Designing an antibody against a cold-shock protein

The target is a cold-shock protein from Hyphomicrobiales: MCKGTVKHYDGRKGVGIVIPDNGGKDLIIDIKALDRAGLGSPAIGQTLEFDVETDRHGREFAVSLRLT

The starting binder is an antibody Fv: VH: EVQLVESGGGLVQPGGSLRLSCEASEITLSDNQMNWVRQAPGKGLEWVSIIFKDGDTDYADSVKGRFTISRDNSKNTMYLQMNSLRAEDTAVYYCARSTPYLSLPFWGQGTLVTVSS VL: QSVLTQPPSVSAAPGQKVTISCSGSSSLFSYQRVSWYQQLPGTAPKLLIYDNNKRPSGIPDRFSGSKSGTSATLGITGLQTGDEADYYCGTLDIIIDELVFGGGTKLTVL

Modelled complex:
Amino acid sequence: MCKGTVKHYDGRKGVGIVIPDNGGKDLIIDIKALDRAGLGSPAIGQTLEFDVETDRHGREFAVSLRLT
Amino acid sequence: EVQLVESGGGLVQPGGSLRLSCEASEITLSDNQMNWVRQAPGKGLEWVSIIFKDGDTDYADSVKGRFTISRDNSKNTMYLQMNSLRAEDTAVYYCARSTPYLSLPFWGQGTLVTVSS
Amino acid sequence: QSVLTQPPSVSAAPGQKVTISCSGSSSLFSYQRVSWYQQLPGTAPKLLIYDNNKRPSGIPDRFSGSKSGTSATLGITGLQTGDEADYYCGTLDIIIDELVFGGGTKLTVL
């Protein structure tokens, strides 16, 4: 379970970026993960809790999103 | 040394079909992510398709529904079945092994496909 | 859709330095990793740079990569006539979810 801060969000394109509190690399947020969590459009600077999953290309995603 | 050798290119009419092969040596294809990338004459590079280690596949939108990537592990050979060919499919087709984030450190020498009336 | 833009051509004299730019059309490009490929006349492409700035084994350090904002840059110092080739940037595009390449840059060494 990780925490981080929303750095970028593009609702039109369905992607976002979160900065992990632990100083790791920025993570991609899929808008479907937001919809599944019922969170709507996050604000830049909003804090989220999440899990990290890796896709088949090695990209890390923030999933199972929750408000802190 | 790793070698990837493509074959099966040639001249075909629009609407026709061809199957390309990529035979590998010094690597086991089923242990790797393998790709097709094409280059139209005098043009740039275009990614076409990938087959993952587990056999799952993905395609560029421009070829979905017409092209099928597959492999035969017993022959250490990857294939690209190309159906409903169009003039814009004319290109040199390369097979390539990828690493994470789809960088392509290993390429074959290519095989030419010409789709012309 | 995201398109990677490269200048069509660049040129410089032997021994000089050249840079080749690769511009993404989206702010999300800053979160994507860029690779660079060299294609000598009549040959298959060869990986020069991956992960924005890393060189595979066997690539001399006169080839360098950098990335800032929506732009990536390939630098080549100590130009040699053998560097005359086409150069492509590539990235796994976040929006399209496909590997995309720039249009290529022809380097002429005069």

The site spans the target's strands, including Lys7, His8, Val15, Ile17 and Ile28, the loop residues Lys13, Lys25 and Asp26, and the stretch from Asp55 to Glu60. Binder residues are marked HC (heavy chain) or LC (light chain), and unmarked residues are the target's. Numbering is sequential along each chain. Every structure and outcome here is computed, not measured. Each step is compared with the parent sequence, the best design so far.

Step 1 changes LC Leu28, which rests on Val15 and Ile17, to Val. What is the expected outcome?

Result: Diminished binding is predicted, with no reliable pose. The shorter side chain may fall short of this hydrophobic patch.

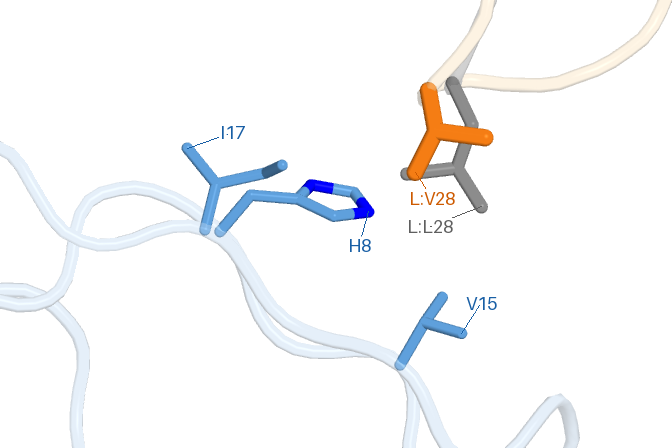
LC Leu28 to Val, overlaid on the parent pose near His8, Val15 and Ile17, with the old side chain gray, the new orange and target residues blue. Throughout, dashed lines are the polar contacts of just the one model drawn; some don't hold up in repeat predictions, and the text doesn't count them.

Step 2 changes LC Tyr31 to Glu and LC Leu92 to Thr. The tyrosine lies against Lys7, Ile17 and Asp26, the leucine against His57 and Arg59. Does this impair binding?

Result: Yes, severely, in the prediction, and the pose is uncertain. Both substitutions remove nonpolar surface, and the glutamate might repel Asp26.

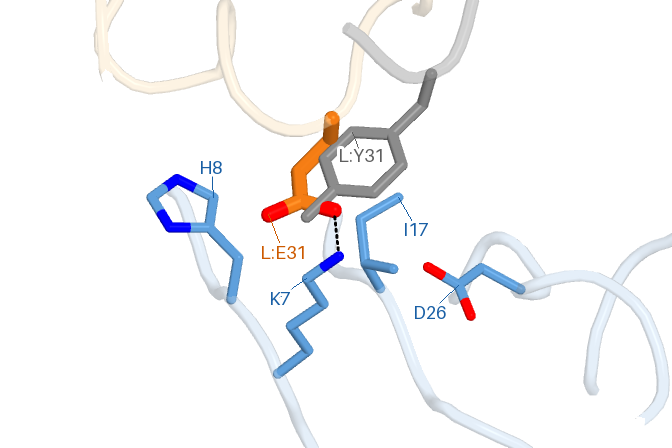
LC Tyr31 to Glu, with Lys7, His8, Ile17 and Asp26.

Step 3 changes HC Pro100, which grazes His57, to Leu, and LC Leu92, beside His57 and Arg59, to Glu. Is affinity expected to increase?

Result: No; a large decrease is expected. Without a dependable pose, we can only suspect lost packing or a reshaped CDR-H3.

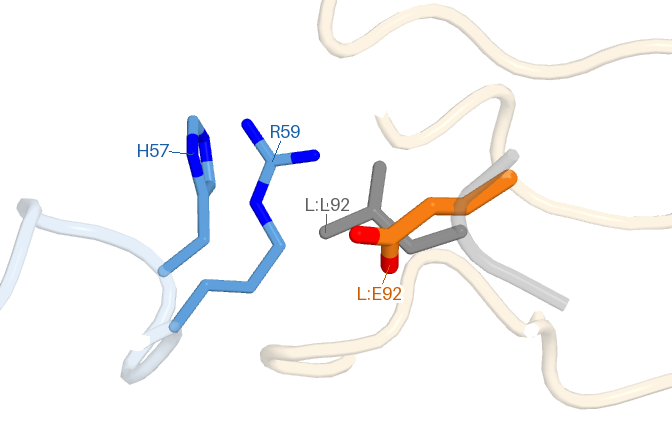
LC Leu92 to Glu, with His57 and Arg59.

Step 4 changes HC Phe52, lying against Arg56 and His57, to Ser, and LC Ser27, at the edge of His8, to Gly. Does that help or harm?

Result: It harms predicted binding, and the model settles on no pose. Lost nonpolar contact or a looser CDR-L1 could be responsible.

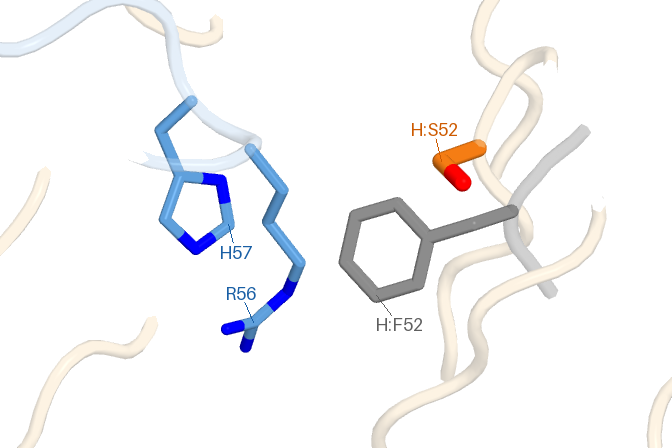
HC Phe52 to Ser, with Arg56 and His57.

Step 5 changes HC Gln33 to Asp, LC Leu28 to Ser and LC Asp97 to Trp. The old residues respectively brush Arg56, cover Val15 and Ile17, and form a salt bridge with Arg59. Does binding improve?

Result: No, it is predicted to be far worse, with no trustworthy pose. Giving up a hydrophobic contact and a charge pair together is plausibly costly.

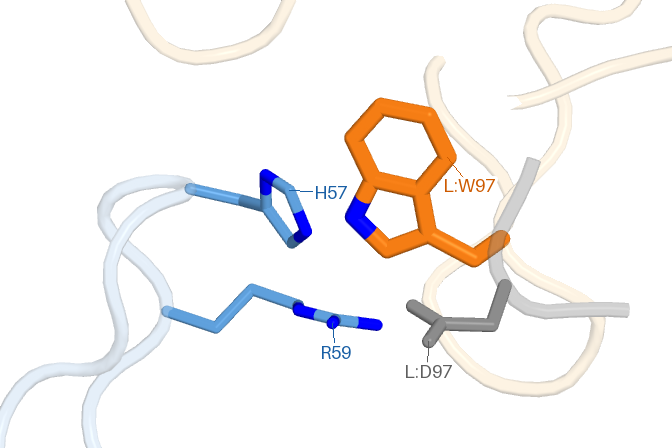
LC Asp97 to Trp, with His57 and Arg59.

Step 6 changes HC Tyr101 to Val, LC Leu28 to Asn and LC Leu92 to Val. The tyrosine hydrogen-bonds to the backbone of His57 and Gly58 and leans on Gly58 and Arg59, while the leucines hold their starting contacts. What should we expect?

Result: Much diminished binding is expected. The pose is unresolved, perhaps because three packing contacts are disturbed at once.

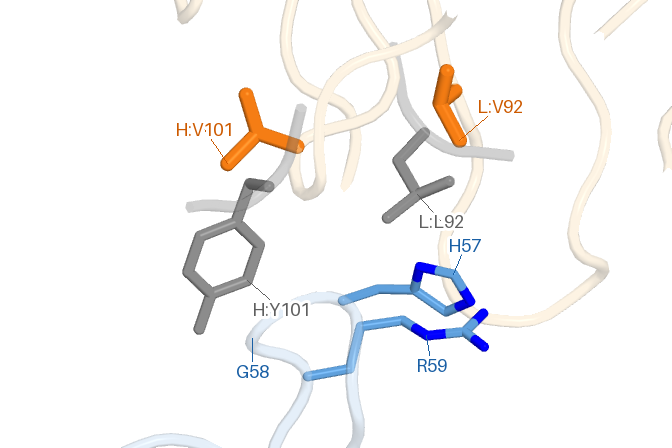
HC Tyr101 to Val and LC Leu92 to Val, with His57, Gly58 and Arg59.

Step 7 changes HC Leu102 to Gly, LC Leu28 to Phe and LC Arg33 to Tyr. The first touches His57, the second Val15 and Ile17, and the third sits near the like charge of Lys25. Is binding impaired?

Result: No, predicted binding improves, and all three enter the parent sequence. LC Phe28 additionally reaches His8, Asp10 and Gly16, and LC Tyr33 lies against Lys25. HC Gly102 makes no lasting contact and HC Tyr101 loses its backbone bonds, but HC Asp58 now pairs with Arg56. Broader packing and relief of repulsion are likely contributors, though neither is isolated.

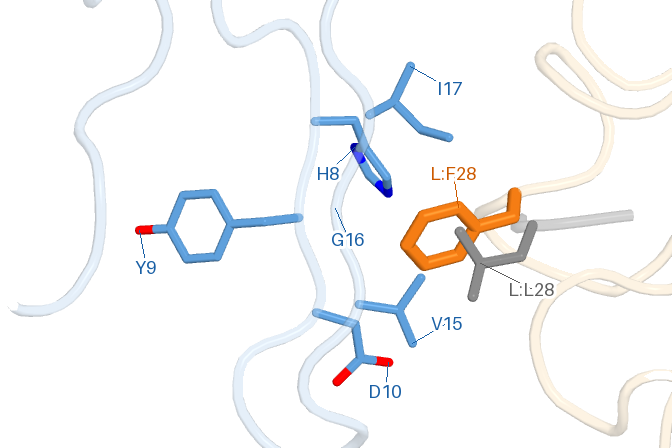
LC Leu28 to Phe, with His8, Asp10, Val15 and Ile17.

Step 8 changes HC Phe52, against Arg56 and His57, to His, and LC Leu92, against His57 and Arg59, to Asn. Should affinity rise?

Result: No; a decrease is expected. HC His52 hydrogen-bonds to Arg56 but leaves His57, and LC Asn92 only skims its neighbors. The new polar contact apparently cannot repay the lost packing.

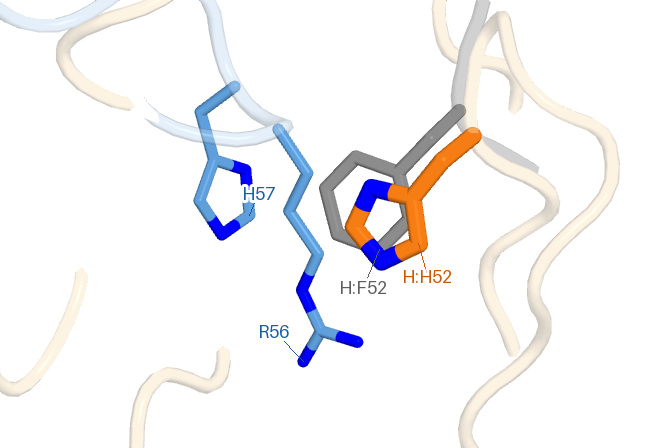
HC Phe52 to His, with Arg56 and His57.

Step 9 changes only HC Phe52, still against Arg56 and His57, to Val. Does it help or harm?

Result: Neither, really, in the model, so the parent sequence stays. The valine hardly reaches either residue, but HC Gln33 and LC Asp97 gain hydrogen bonds nearby, which may compensate. The ring seems dispensable, so its loss alone may not explain steps 4 and 8.

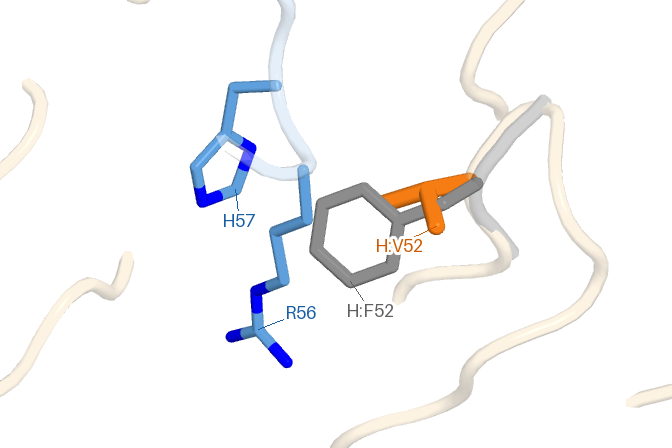
HC Phe52 to Val, with Arg56 and His57.

Step 10 changes LC Tyr33, beside Lys25, to Phe, and LC Asp97 to Thr. The aspartate now pairs with Arg56 and Arg59 and hydrogen-bonds to His57. Does binding improve?

Result: No, the prediction is worse. LC Phe33 keeps the Lys25 contact, whereas LC Thr97 offers only a backbone hydrogen bond to His57. The missing salt bridges are the likelier cause.

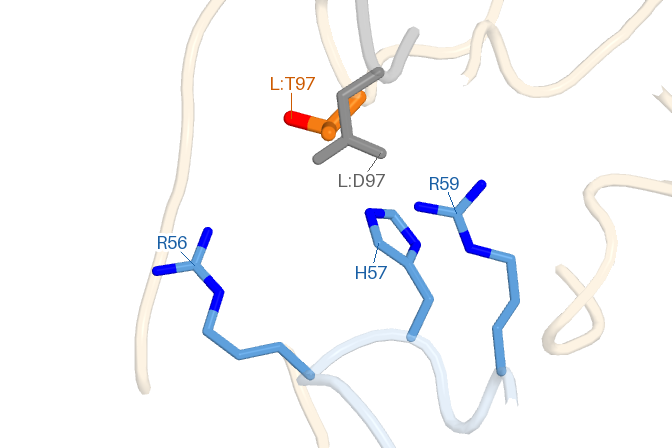
LC Asp97 to Thr, with Arg56, His57 and Arg59.

Step 11 changes HC Gln33 to Asn and LC Glu98 to Lys. The glutamine touches His57 and bonds to its backbone, while the glutamate has no regular partner. What is the likely outcome?

Result: Binding is predicted to improve, and both substitutions are kept. HC Asn33 retains the hydrogen bond, LC Lys98 stays clear of the target, and LC Ile95 gains contact with Val15. These contacts do not clearly explain the gain.

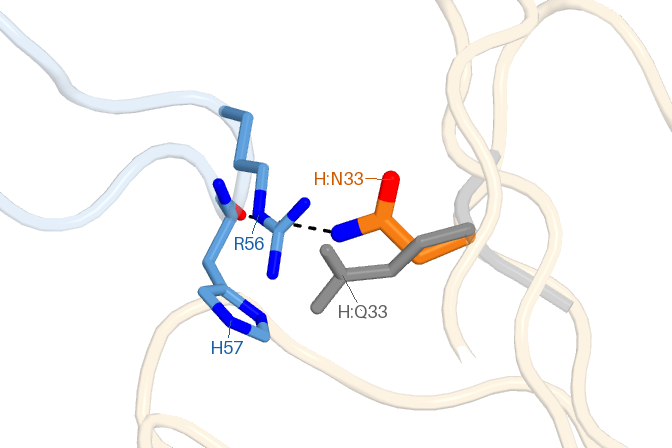
HC Gln33 to Asn, with Arg56 and His57.

Step 12 changes HC Ser103, which has no consistent target contact, to Val. Does this impair binding?

Result: No, predicted binding improves, and the substitution is carried forward. The valine also stays off the target, yet HC Tyr101 regains its backbone bond with His57, LC Tyr33 bonds to the backbone of Asp26, and HC Asn33 shifts its bond to the backbone of Arg56. The branched side chain may steady CDR-H3 and so position its neighbors.

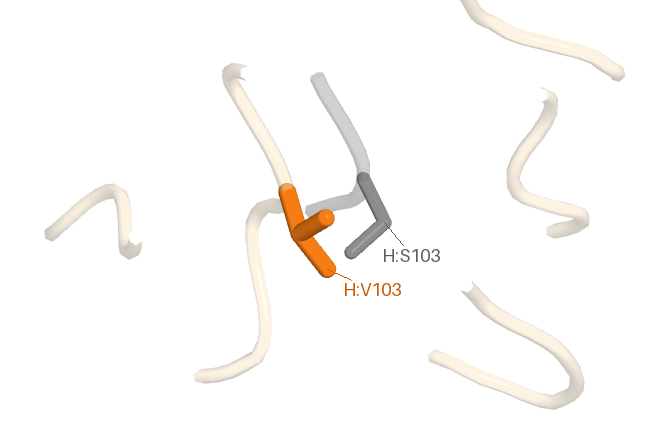
HC Ser103 to Val, with no target residue close enough to draw.

Step 13 changes LC Asp51, paired with Lys25, to Val, and LC Asp97 to Asn. The latter aspartate bridges Arg56 and Arg59 but lies near the like-charged Asp55. Is higher affinity expected?

Result: No; lower affinity is expected. LC Val51 loses contact, LC Asn97 makes just a hydrogen bond to Arg59, and HC Asp58 parts from Arg56. The lost charge pairs seem to outweigh any relief near Asp55.

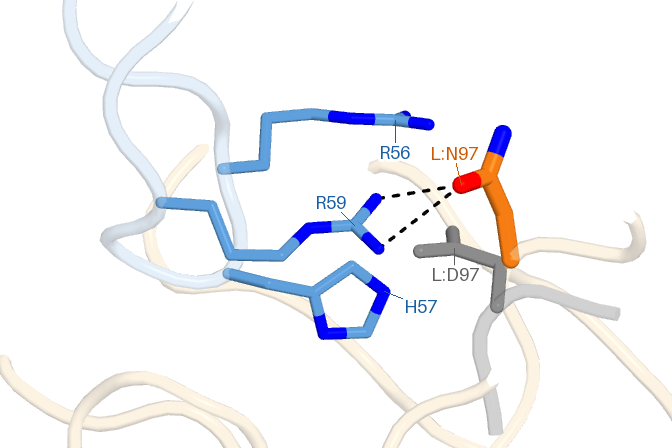
LC Asp97 to Asn, with Arg56, His57 and Arg59.

Step 14 changes HC Phe52, against Arg56 and His57, to Tyr, and LC Asp97, between the two arginines, to Thr. Does the pair help or harm?

Result: It greatly harms predicted binding. HC Tyr52 adds a hydrogen bond to His57, but LC Thr97 forms no salt bridges, and HC Asn33 and HC Tyr101 lose their bonds to Arg56 and His57. The added hydroxyl may be unsettling that network, compounding the loss of charge.

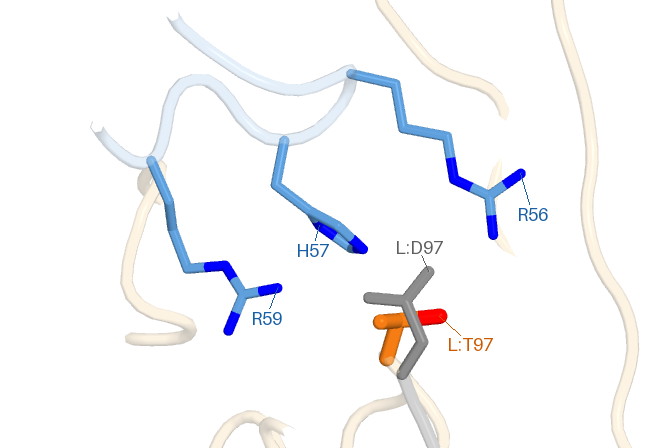
LC Asp97 to Thr, with Arg56, His57 and Arg59.

Step 15 changes HC Asp58 to Gly, LC Leu92 to Phe and LC Asp97 to Glu. Both aspartates pair with Arg56, and both LC residues contact Arg59. Does binding improve?

Result: No, it is predicted to be much worse, and no pose is credible. One salt bridge is removed, and two larger side chains may crowd the site.

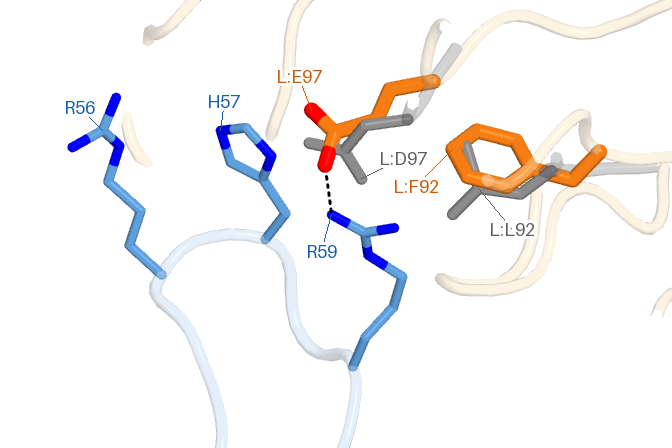
LC Asp97 to Glu and LC Leu92 to Phe, with Arg56, His57 and Arg59.

The best design comes from step 12 and is predicted to bind far better than the start, with moderate confidence in its interface: VH: EVQLVESGGGLVQPGGSLRLSCEASEITLSDNNMNWVRQAPGKGLEWVSIIFKDGDTDYADSVKGRFTISRDNSKNTMYLQMNSLRAEDTAVYYCARSTPYGVLPFWGQGTLVTVSS VL: QSVLTQPPSVSAAPGQKVTISCSGSSSFFSYQYVSWYQQLPGTAPKLLIYDNNKRPSGIPDRFSGSKSGTSATLGITGLQTGDEADYYCGTLDIIIDKLVFGGGTKLTVL

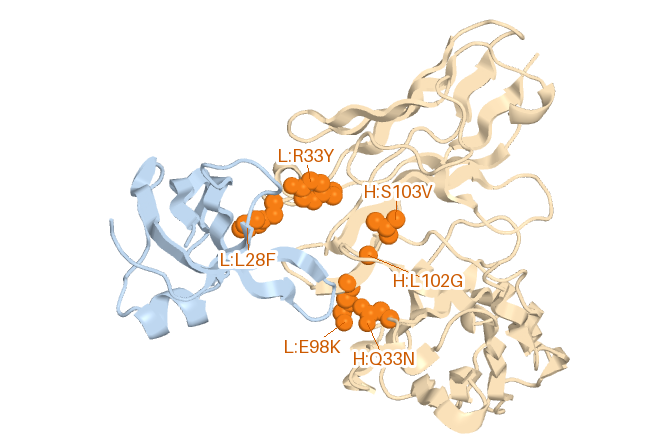
The final complex, with target pale blue, binder pale orange and side chains that differ from the start as orange spheres.

What does this target want? The predictions favor broad nonpolar cover over Val15 and Ile17, supplied by LC Phe28 and LC Tyr31, with LC Ile94 and LC Ile95 on the adjoining surface. They favor carboxylates facing its positive charges: HC Asp56 and HC Asp58 at Arg56, LC Asp97 at both arginines, and LC Asp51 at Lys25, flanked by a neutral LC Tyr33. Around His57 they favor LC Leu92, backbone bonding from HC Tyr101, and Val at HC 103, away from the interface. HC 52 accepts Phe or Val.

The predictions argue against shrinking LC 28, and suggest avoiding a positive charge beside Lys25. Every variant replacing LC Leu92 or LC Asp97 fares worse, so both look worth keeping, although neither is ever changed alone.